The starting design is a 113-residue nanobody that sits against a largely helical face of an AhpD-like protein from Nectriaceae. All structures and binding effects described here are computed predictions, not experimental findings.

Target sequence: MSQDQEHSEAFKKGLAVRGEVLGEKYVTKALEKCQDEYWRPAQELITEYAWGTVWTRPGLDRKQRSLLNLAFLTALKSWTELGLHTKGALRNGLTQIEIREAILQSIIYCGAPAGMEAMRVTEKAIEEYKAEASEETSRTETS

Starting nanobody: DVQLQASGGGSVQAGGSLRLSCVASQNISSYVFQGWYRQVPGSQRERVALIVYDYTYYAGSVEGRFTISRDNAKNSIYLQMNNLKPEDSAVYYCRASNDDAYWGQGTQVTVSS

Structure prediction before any mutation:
């Protein structure tokens, strides 16, 4: 199967960038969904256009792009994606404090109920990220 | 489940070159991601170079100076490091990953001015 020959350079670059921001384990699962006829077009579209085309543009760095996404996802009440991108923000070098401040800003401009739920979602994602980082470090040191 | 053995580190003066090798115990190309990371004491490991299928990706600080390659017949990946600078000094680790990540042991690279 020549998967890499069927995909554009933007798609392949998108895989690399998506993995760097959201984690290689997450991207591996997204690629598994690309084997599914129903999921393939959506996963390919997101990987190529969001990750390979927009996220790779100059003008904003990855920390800045992560901050924007936290605000967008809070406003849209897209809680699953907010959790995922909170972990991505941490991987991009945003601090827990910087994430809190973005959500506080969103309370004012997106409304308190959405912002308070975003606080809960991001808190959980931060806790999960810390646990995952500890697990990865332990596996590396014991192998 | 793969075991990775990294080698090729050493000492070199600024401007010099080194080639790192990483031999896998089984087909390394069966993993979605293969690459090289580096770490200086007190810092987190940083990605230096990556292969995803046939696409290669580099950290900005090494682009144009480092080249990652893969030889599937030898179950190996390589990092050719040219025009080395003192800030490239680090322990270099190879990695392969799908759902889980597997690391080689580190190989020290020291670049003296």
């Amino acid at each position: 199967m020549s998967q890499d020959q069927e995909h554009s350079e933007a798609f392949k670059k998108g895989l690399a960038v998506r993995g760097e921001v959201l984690g290689e384990k997450y991207v591996t699962k997204a690629l598994e969904k690309c084997q599914d006829e129903y999921w393939r077009p959506a996963q390919e579209l997101i990987t190529e256009y969001a990750w390979g085309t927009v996220w790779t543009r100059p003008g904003l760095d990855r920390k800045q792009r992560s901050l924007l996404n936290l605000a967008f996802l809070t406003a849209l009440k897209s809680w699953t994606e907010l959790g995922l991108h909170t972990k991505g923000a941490l991987r991009n070098g945003l601090t827990q404090i910087e994430i809190r401040e973005a959500i506080l800003q969103s309370i004012i401009y997106c409304g308190a109920p959405a912002g308070m739920e975003a606080m809960r979602v991001t808190e959980k994602a931060i806790e999960e990220y810390k646990a995952e980082a500890s697990e990865e470090t332990s596996r590396t040191e014991t192998s | 489940d793969v075991q990775l053995q990294a080698s090729g580190g050493g000492s070199v003066q600024a401007g010099g070159s080194l080639r790192l090798s990483c031999v896998a115990s089984q087909n390394i190309s069966s993993y979605v991601f293969q690459g090289w990371y580096r770490q200086v004491p007190g810092s987190q490991r940083e990605r230096v170079a990556l292969i995803v299928y046939d696409y290669t990706y580099y950290a900005g600080s090494v682009e144009g100076r480092f080249t990652i390659s893969r030889d599937n017949a030898k179950n190996s990946i390589y990092l050719q490091m040219n025009n080395l600078k003192p800030e490239d000094s680090a322990v270099y680790y190879c990695r392969a990953s799908n759902d889980d990540a597997y690391w080689g042991q580190g190989t020290q690279v020291t670049v003296s001015s």

Numbering runs sequentially along each chain, and residues belong to the nanobody unless marked as the target's. CDR1 and CDR2 cover a nonpolar patch formed by target Leu15, Ala16, Val27 and Leu31. Beside it, Tyr37, Arg47, Arg95 and Ser97 surround target Glu24 with hydrogen bonds and salt bridges.

## Candidate 1

Q: Should we expect p.Phe33Lys + p.Arg95Tyr + p.Asn98Gln to boost binding?

A: No, expect a steep decline. In the incumbent, our best design so far, Phe33 rests on target Glu24 and Val27, Arg95 pairs with target Glu24 and Glu136, and Asn98's backbone hydrogen-bonds to target Thr28. The candidate cannot be placed reliably. Losing ring packing and salt bridges could explain this, but no change is isolated.

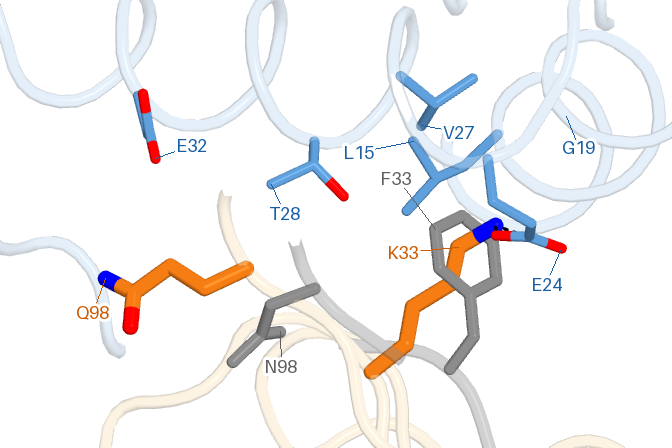
With old side chains gray, new ones orange and target residues blue, p.Phe33Lys + p.Asn98Gln appears beside target Glu24, Val27 and Thr28. In every panel, a dashed line is a polar contact in that particular model; the text counts only contacts that most of the models share.

## Candidate 2

Q: Is p.Thr56Lys + p.Asn98Gly worth pursuing?

A: Yes, it is predicted to bind better and becomes the incumbent. Gly98 in CDR3 keeps the backbone bond to target Thr28, which needs no side chain. CDR2 position 56 makes no lasting contact either way, and Tyr55 leaves target Ala16. These contacts do not explain the gain.

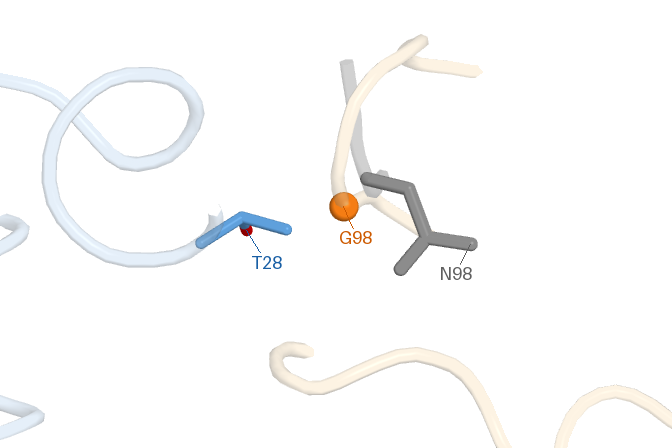
The p.Asn98Gly change is shown beside target Thr28.

## Candidate 3

Q: Is p.Phe33Leu a stronger binder than the incumbent, or a weaker one?

A: A much weaker one, by prediction. Phe33 in CDR1 lies against target Gly19, Glu24 and Val27, and with leucine no dependable arrangement emerges. Glycine leaves a shallow spot on a helix, which a flat ring may cover better than a branched chain.

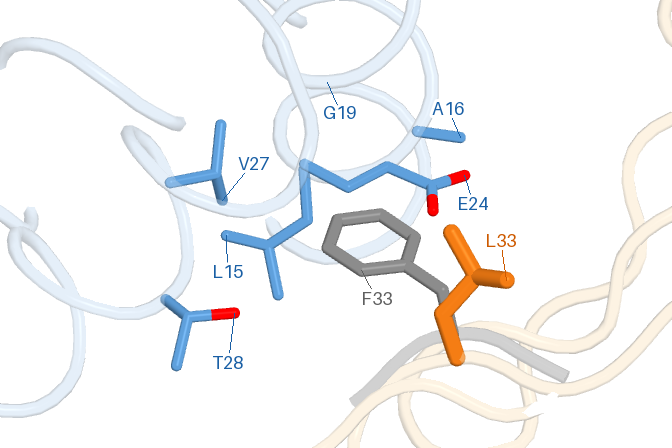
Overlaid on the earlier design's pose, p.Phe33Leu faces target Gly19, Glu24 and Val27.

## Candidate 4

Q: What happens to binding with p.Val52Ile + p.Ser97Asn?

A: It is expected to fall sharply. Val52 in CDR2 nestles against target Leu15 and Ala16, while Ser97 in CDR3 hydrogen-bonds to target Glu24. The candidate has no trustworthy placement. Both replacements are larger, so crowding at either site is plausible.

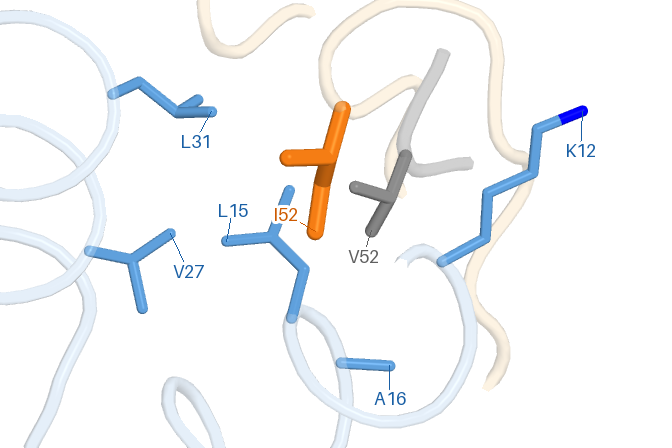
The p.Val52Ile change is shown near target Leu15 and Ala16.

## Candidate 5

Q: How does p.Val32Leu look for binding?

A: Promising: predicted binding improves, and the change is kept. Like valine, Leu32 in CDR1 contacts target Thr28 and Leu31. Its longer reach may fit that surface more snugly, although Val52 loses touch with target Ala16.

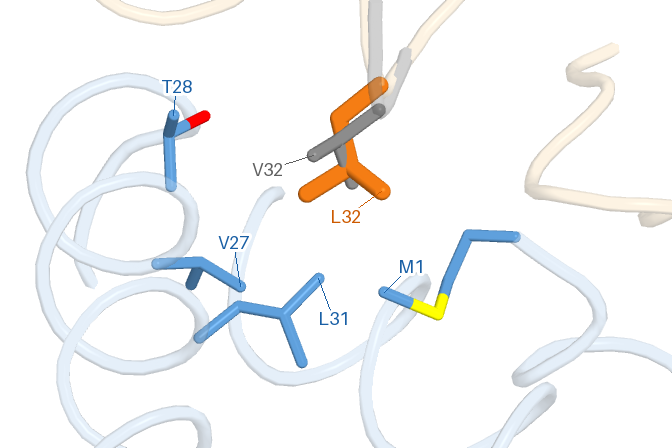
Target Val27, Thr28 and Leu31 are drawn around p.Val32Leu.

## Candidate 6

Q: Should we expect p.Tyr53Lys + p.Asp54Gln + p.Gly98Leu to boost binding?

A: No, expect a large drop. Tyr53 spreads across target Asp4, His7, Lys12, Leu15 and Leu31, Asp54 pairs with target Lys12, and Gly98 bonds to target Thr28. The candidate's position is uncertain. Adding positive charge and removing negative charge near target Lys12 may contribute.

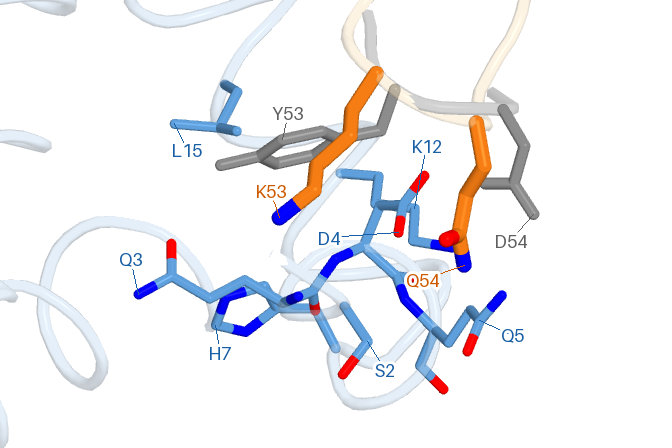
Overlaid on the earlier design's pose, p.Tyr53Lys + p.Asp54Gln lies near target Asp4, Lys12 and Leu15.

## Candidate 7

Q: Is p.Asp99Glu worth pursuing?

A: Not for binding, which is predicted to stay about the same, so the incumbent stands. Either acid puts this CDR3 position's negative charge near target Glu32, presumably leaving any repulsion intact.

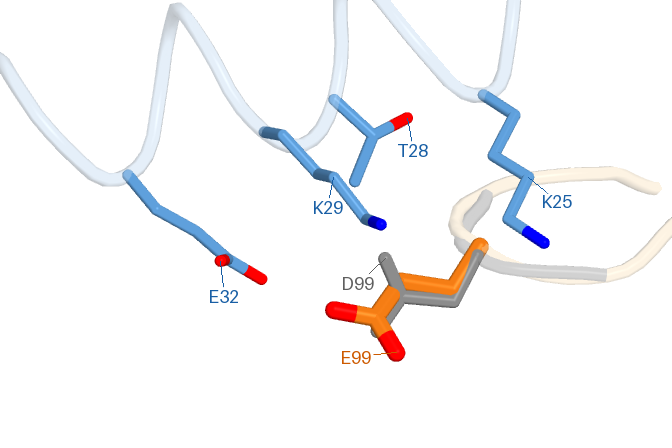
The p.Asp99Glu change is shown near target Lys29 and Glu32.

## Candidate 8

Q: Is p.Tyr57Leu + p.Arg95Gly stronger than the incumbent, or weaker?

A: Weaker, as modelled. Tyr57 in CDR2 contacts target Lys13, Ala16 and Val17 and hydrogen-bonds to target Arg62, whereas leucine rests on target Glu20. Gly95 gives up CDR3's salt bridges to target Glu24 and Glu136. That is a plausible cost despite added CDR2 packing elsewhere, though the two changes cannot be separated.

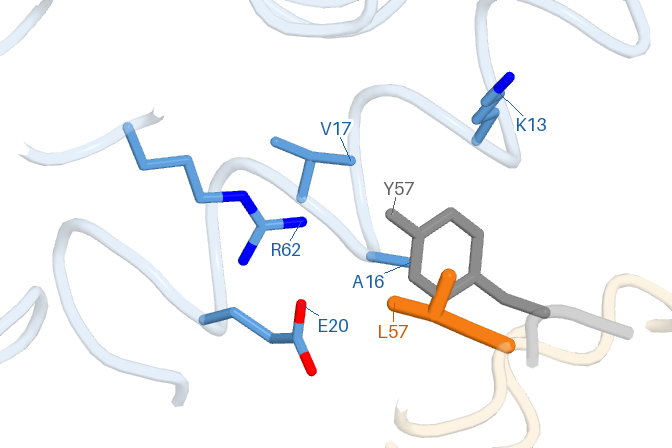
Target Ala16, Val17, Glu20 and Arg62 are drawn around p.Tyr57Leu.

## Candidate 9

Q: What happens to binding with p.Gln34Leu?

A: It is predicted to go down. Neither side chain at this CDR1 position steadily touches the target, yet Tyr37 and Arg47 lose their bonds to target Glu24, and Arg47 releases the backbone of target Ala16. Gln34 may help position these framework residues.

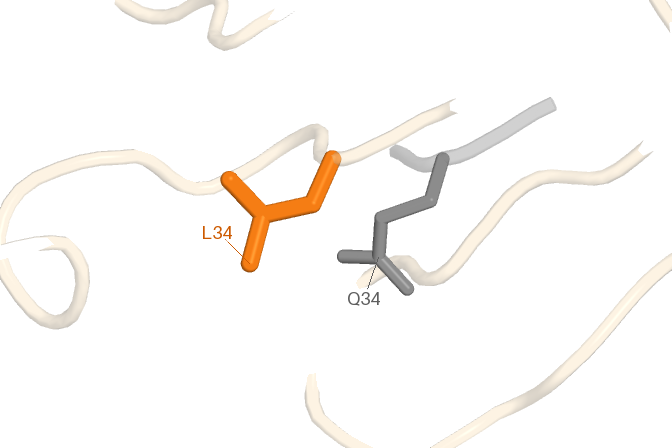
The p.Gln34Leu change is shown with no target residue close enough to draw.

## Candidate 10

Q: How does p.Leu50Val + p.Tyr53Val look for binding?

A: Unremarkable: computed binding is about level, and neither change is kept. Val50 only grazes target Ala16, where leucine sits firmly, and Val53 trades tyrosine's broad footprint for a brush with target Leu15. New contacts may compensate, including Phe33 on target Gly19 and a hydrogen bond from Gln44 to target Tyr129.

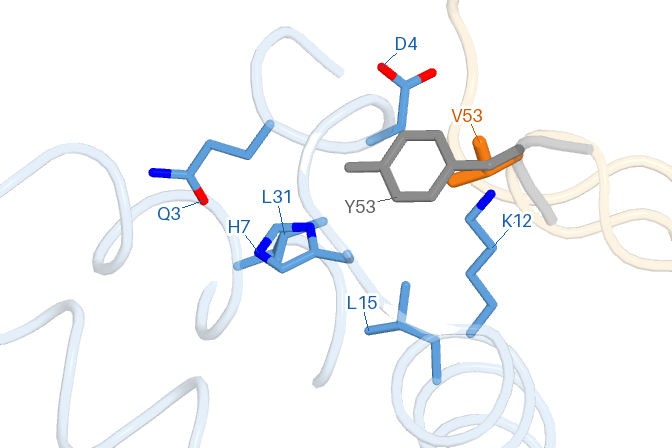
The p.Tyr53Val change is shown near target Asp4, His7 and Leu15.

## Candidate 11

Q: Should we expect p.Leu32Met + p.Asp54Gln + p.Ala101Tyr to boost binding?

A: No, expect a severe decline. Met32 retains contact with target Thr28 and Leu31, and Tyr101 in CDR3 adds packing on target Glu136 and Arg139. However, Gln54 loses the salt bridge to target Lys12, and neighbouring tyrosines shed contacts. A loosened CDR2 may outweigh the additions.

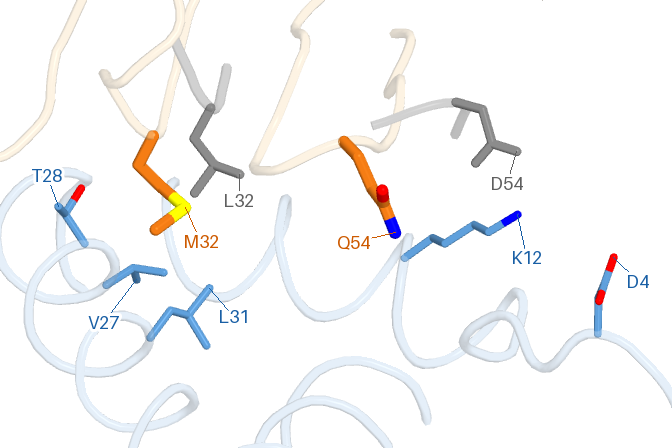
Target Lys12, Thr28 and Leu31 are drawn with p.Leu32Met + p.Asp54Gln.

## Candidate 12

Q: Is p.Leu50Tyr worth pursuing?

A: No, it is predicted to bind worse. Tyr50 in CDR2 keeps leucine's contact with target Ala16 and adds hydrogen bonds to that residue's backbone and to target Glu20. Arg47 loses its bonds to those same partners and to target Glu24, suggesting that the ring displaces a more valuable neighbour.

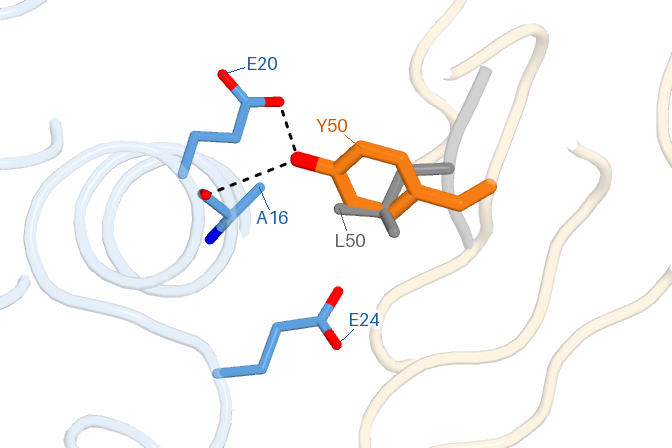
The p.Leu50Tyr change is shown beside target Ala16, Glu20 and Glu24.

## Candidate 13

Q: Is p.Leu50Phe + p.Tyr55Leu stronger than the incumbent, or weaker?

A: Far weaker, by prediction. Leu50 sits on target Ala16, and Tyr55 lies along target Glu9, Lys12 and Lys13. No convincing complex emerges for the candidate. A ring at 50 may again crowd Arg47, while Leu55 may cover the target's long side chains poorly.

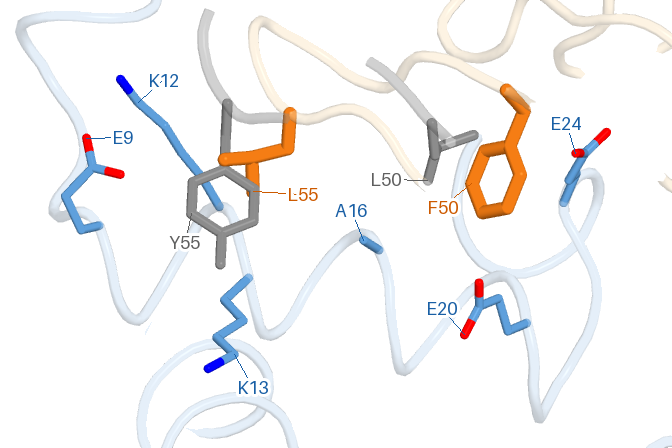
Target Lys12, Lys13 and Ala16 are drawn with p.Leu50Phe + p.Tyr55Leu.

## Candidate 14

Q: What happens to binding with p.Phe33Gln?

A: It is expected to plunge. Phe33 contacts target Leu15, Glu24 and Val27 in the incumbent, and glutamine leaves the placement unresolved. Since nonpolar leucine also fares badly, the ring's size and shape probably matter beyond simple hydrophobicity.

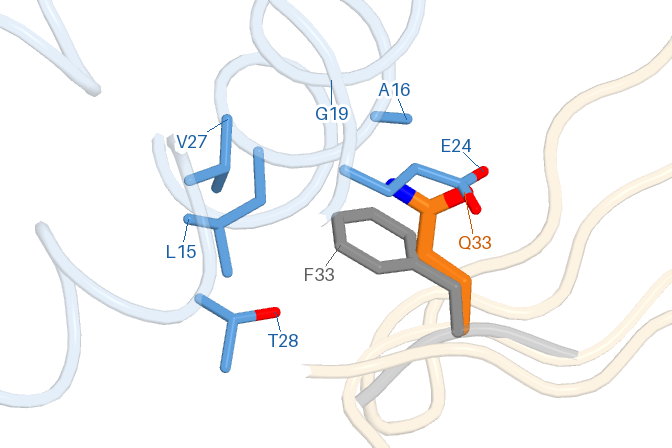
Overlaid on the earlier design's pose, p.Phe33Gln faces target Leu15, Glu24 and Val27.

## Candidate 15

Q: How does p.Tyr53Leu + p.Tyr57Asp + p.Asp99Glu look for binding?

A: Promising: modelled binding improves, and all three changes are carried forward. Leu53 keeps only target Asp4 and Leu15 from tyrosine's footprint. Asp57 gives up packing and a hydrogen bond to sit near like-charged target Glu20, while Glu99 remains near target Glu32. Elsewhere, Leu32 shifts from target Thr28 to Val27, Val52 regains target Ala16, and Asp54 settles against target Lys12, but Tyr37 and Arg47 lose hydrogen bonds. The contacts offer no clear reason for the gain.

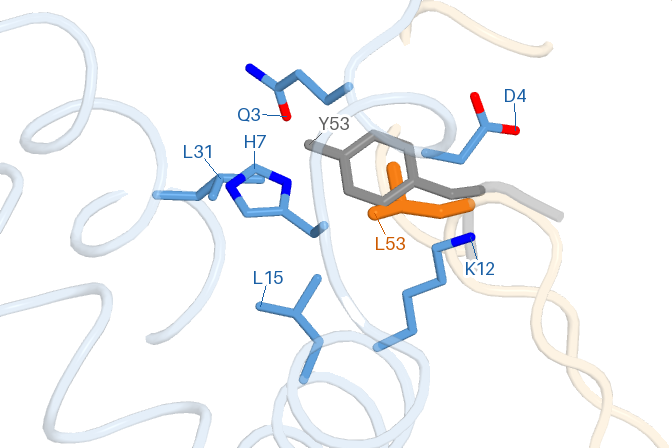
The p.Tyr53Leu change is shown near target Asp4 and Leu15.

## Candidate 16

Q: Should we expect p.Leu50Thr + p.Leu53Val + p.Arg95Lys to boost binding?

A: No, expect a decline. Lys95 preserves the salt bridge to target Glu24, but Thr50 loses target Ala16, and Val53 loses target Asp4 and scarcely reaches target Leu15. Thinner packing may contribute, although similar shortening is tolerated in candidate 10, so threonine's polarity or the lysine could also matter.

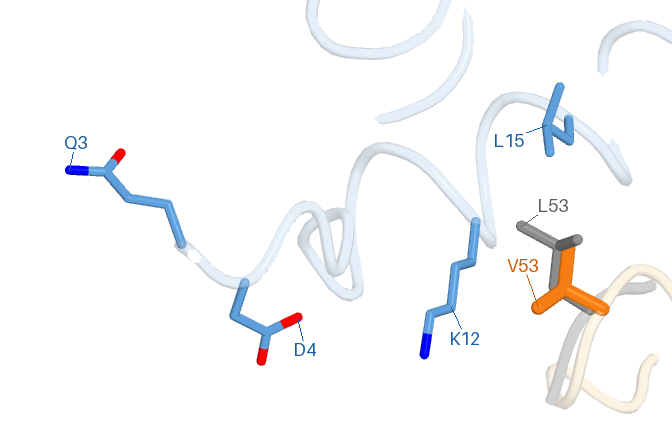
Target Asp4, Lys12 and Leu15 are drawn around p.Leu53Val.

## Candidate 17

Q: Is p.Glu99Thr worth pursuing?

A: Not for binding: the prediction is essentially unchanged, and the incumbent stays. Threonine removes the like charge near target Glu32 but only skims that residue and target Lys25, Thr28 and Lys29. The apparent repulsion probably costs little.

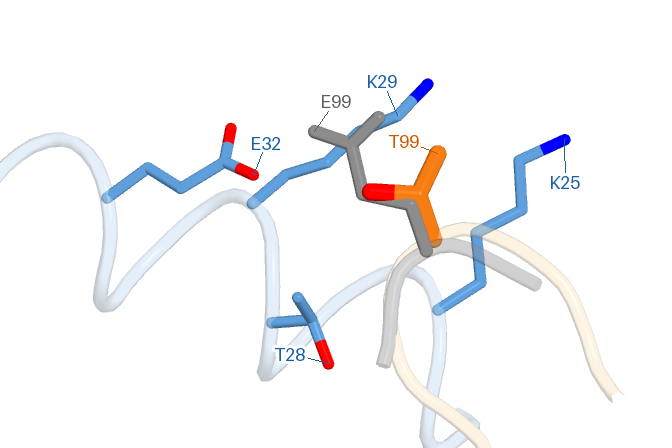
The p.Glu99Thr change is shown near target Lys25, Thr28, Lys29 and Glu32.

## The resulting design

The best design is candidate 15, predicted to bind far better than the start, with a confidently modelled interface. It carries p.Val32Leu + p.Tyr53Leu + p.Thr56Lys + p.Tyr57Asp + p.Asn98Gly + p.Asp99Glu.

Final sequence: DVQLQASGGGSVQAGGSLRLSCVASQNISSYLFQGWYRQVPGSQRERVALIVLDYKDYAGSVEGRFTISRDNAKNSIYLQMNNLKPEDSAVYYCRASGEDAYWGQGTQVTVSS

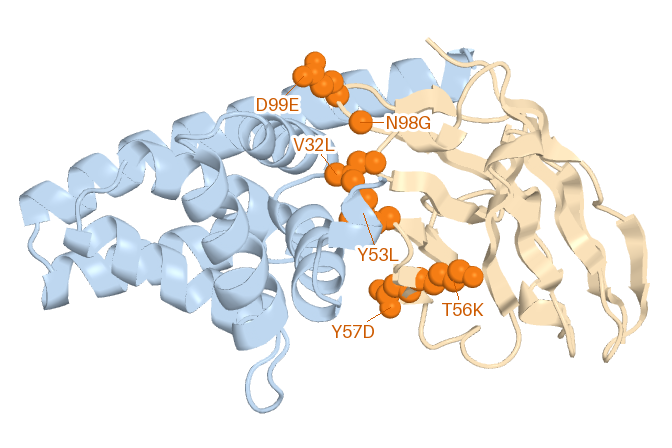
The whole final complex shows the target in pale blue and the nanobody in pale orange, with side chains that differ from the start as orange spheres.

The predictions favor a closely fitted nonpolar core: Phe33 against target Glu24 and Val27, leucine at 32 against target Leu31, and aliphatic side chains at 50, 52 and 53 over target Leu15 and Ala16. Around it, they favor complementary charges, with Arg47 and Arg95 at target Glu24 and Asp54 at target Lys12. Ser97 and the backbone of Gly98 supply hydrogen bonds, while position 99 accepts aspartate, glutamate or threonine. Of these preferences, only those at 32, 33, 50 and 99 rest on single changes.

The predictions disfavor replacing Phe33, putting a ring at 50, or swapping the supporting Gln34 for leucine. They also caution against gaining new contacts at the expense of the salt bridges to target Glu24 and Lys12.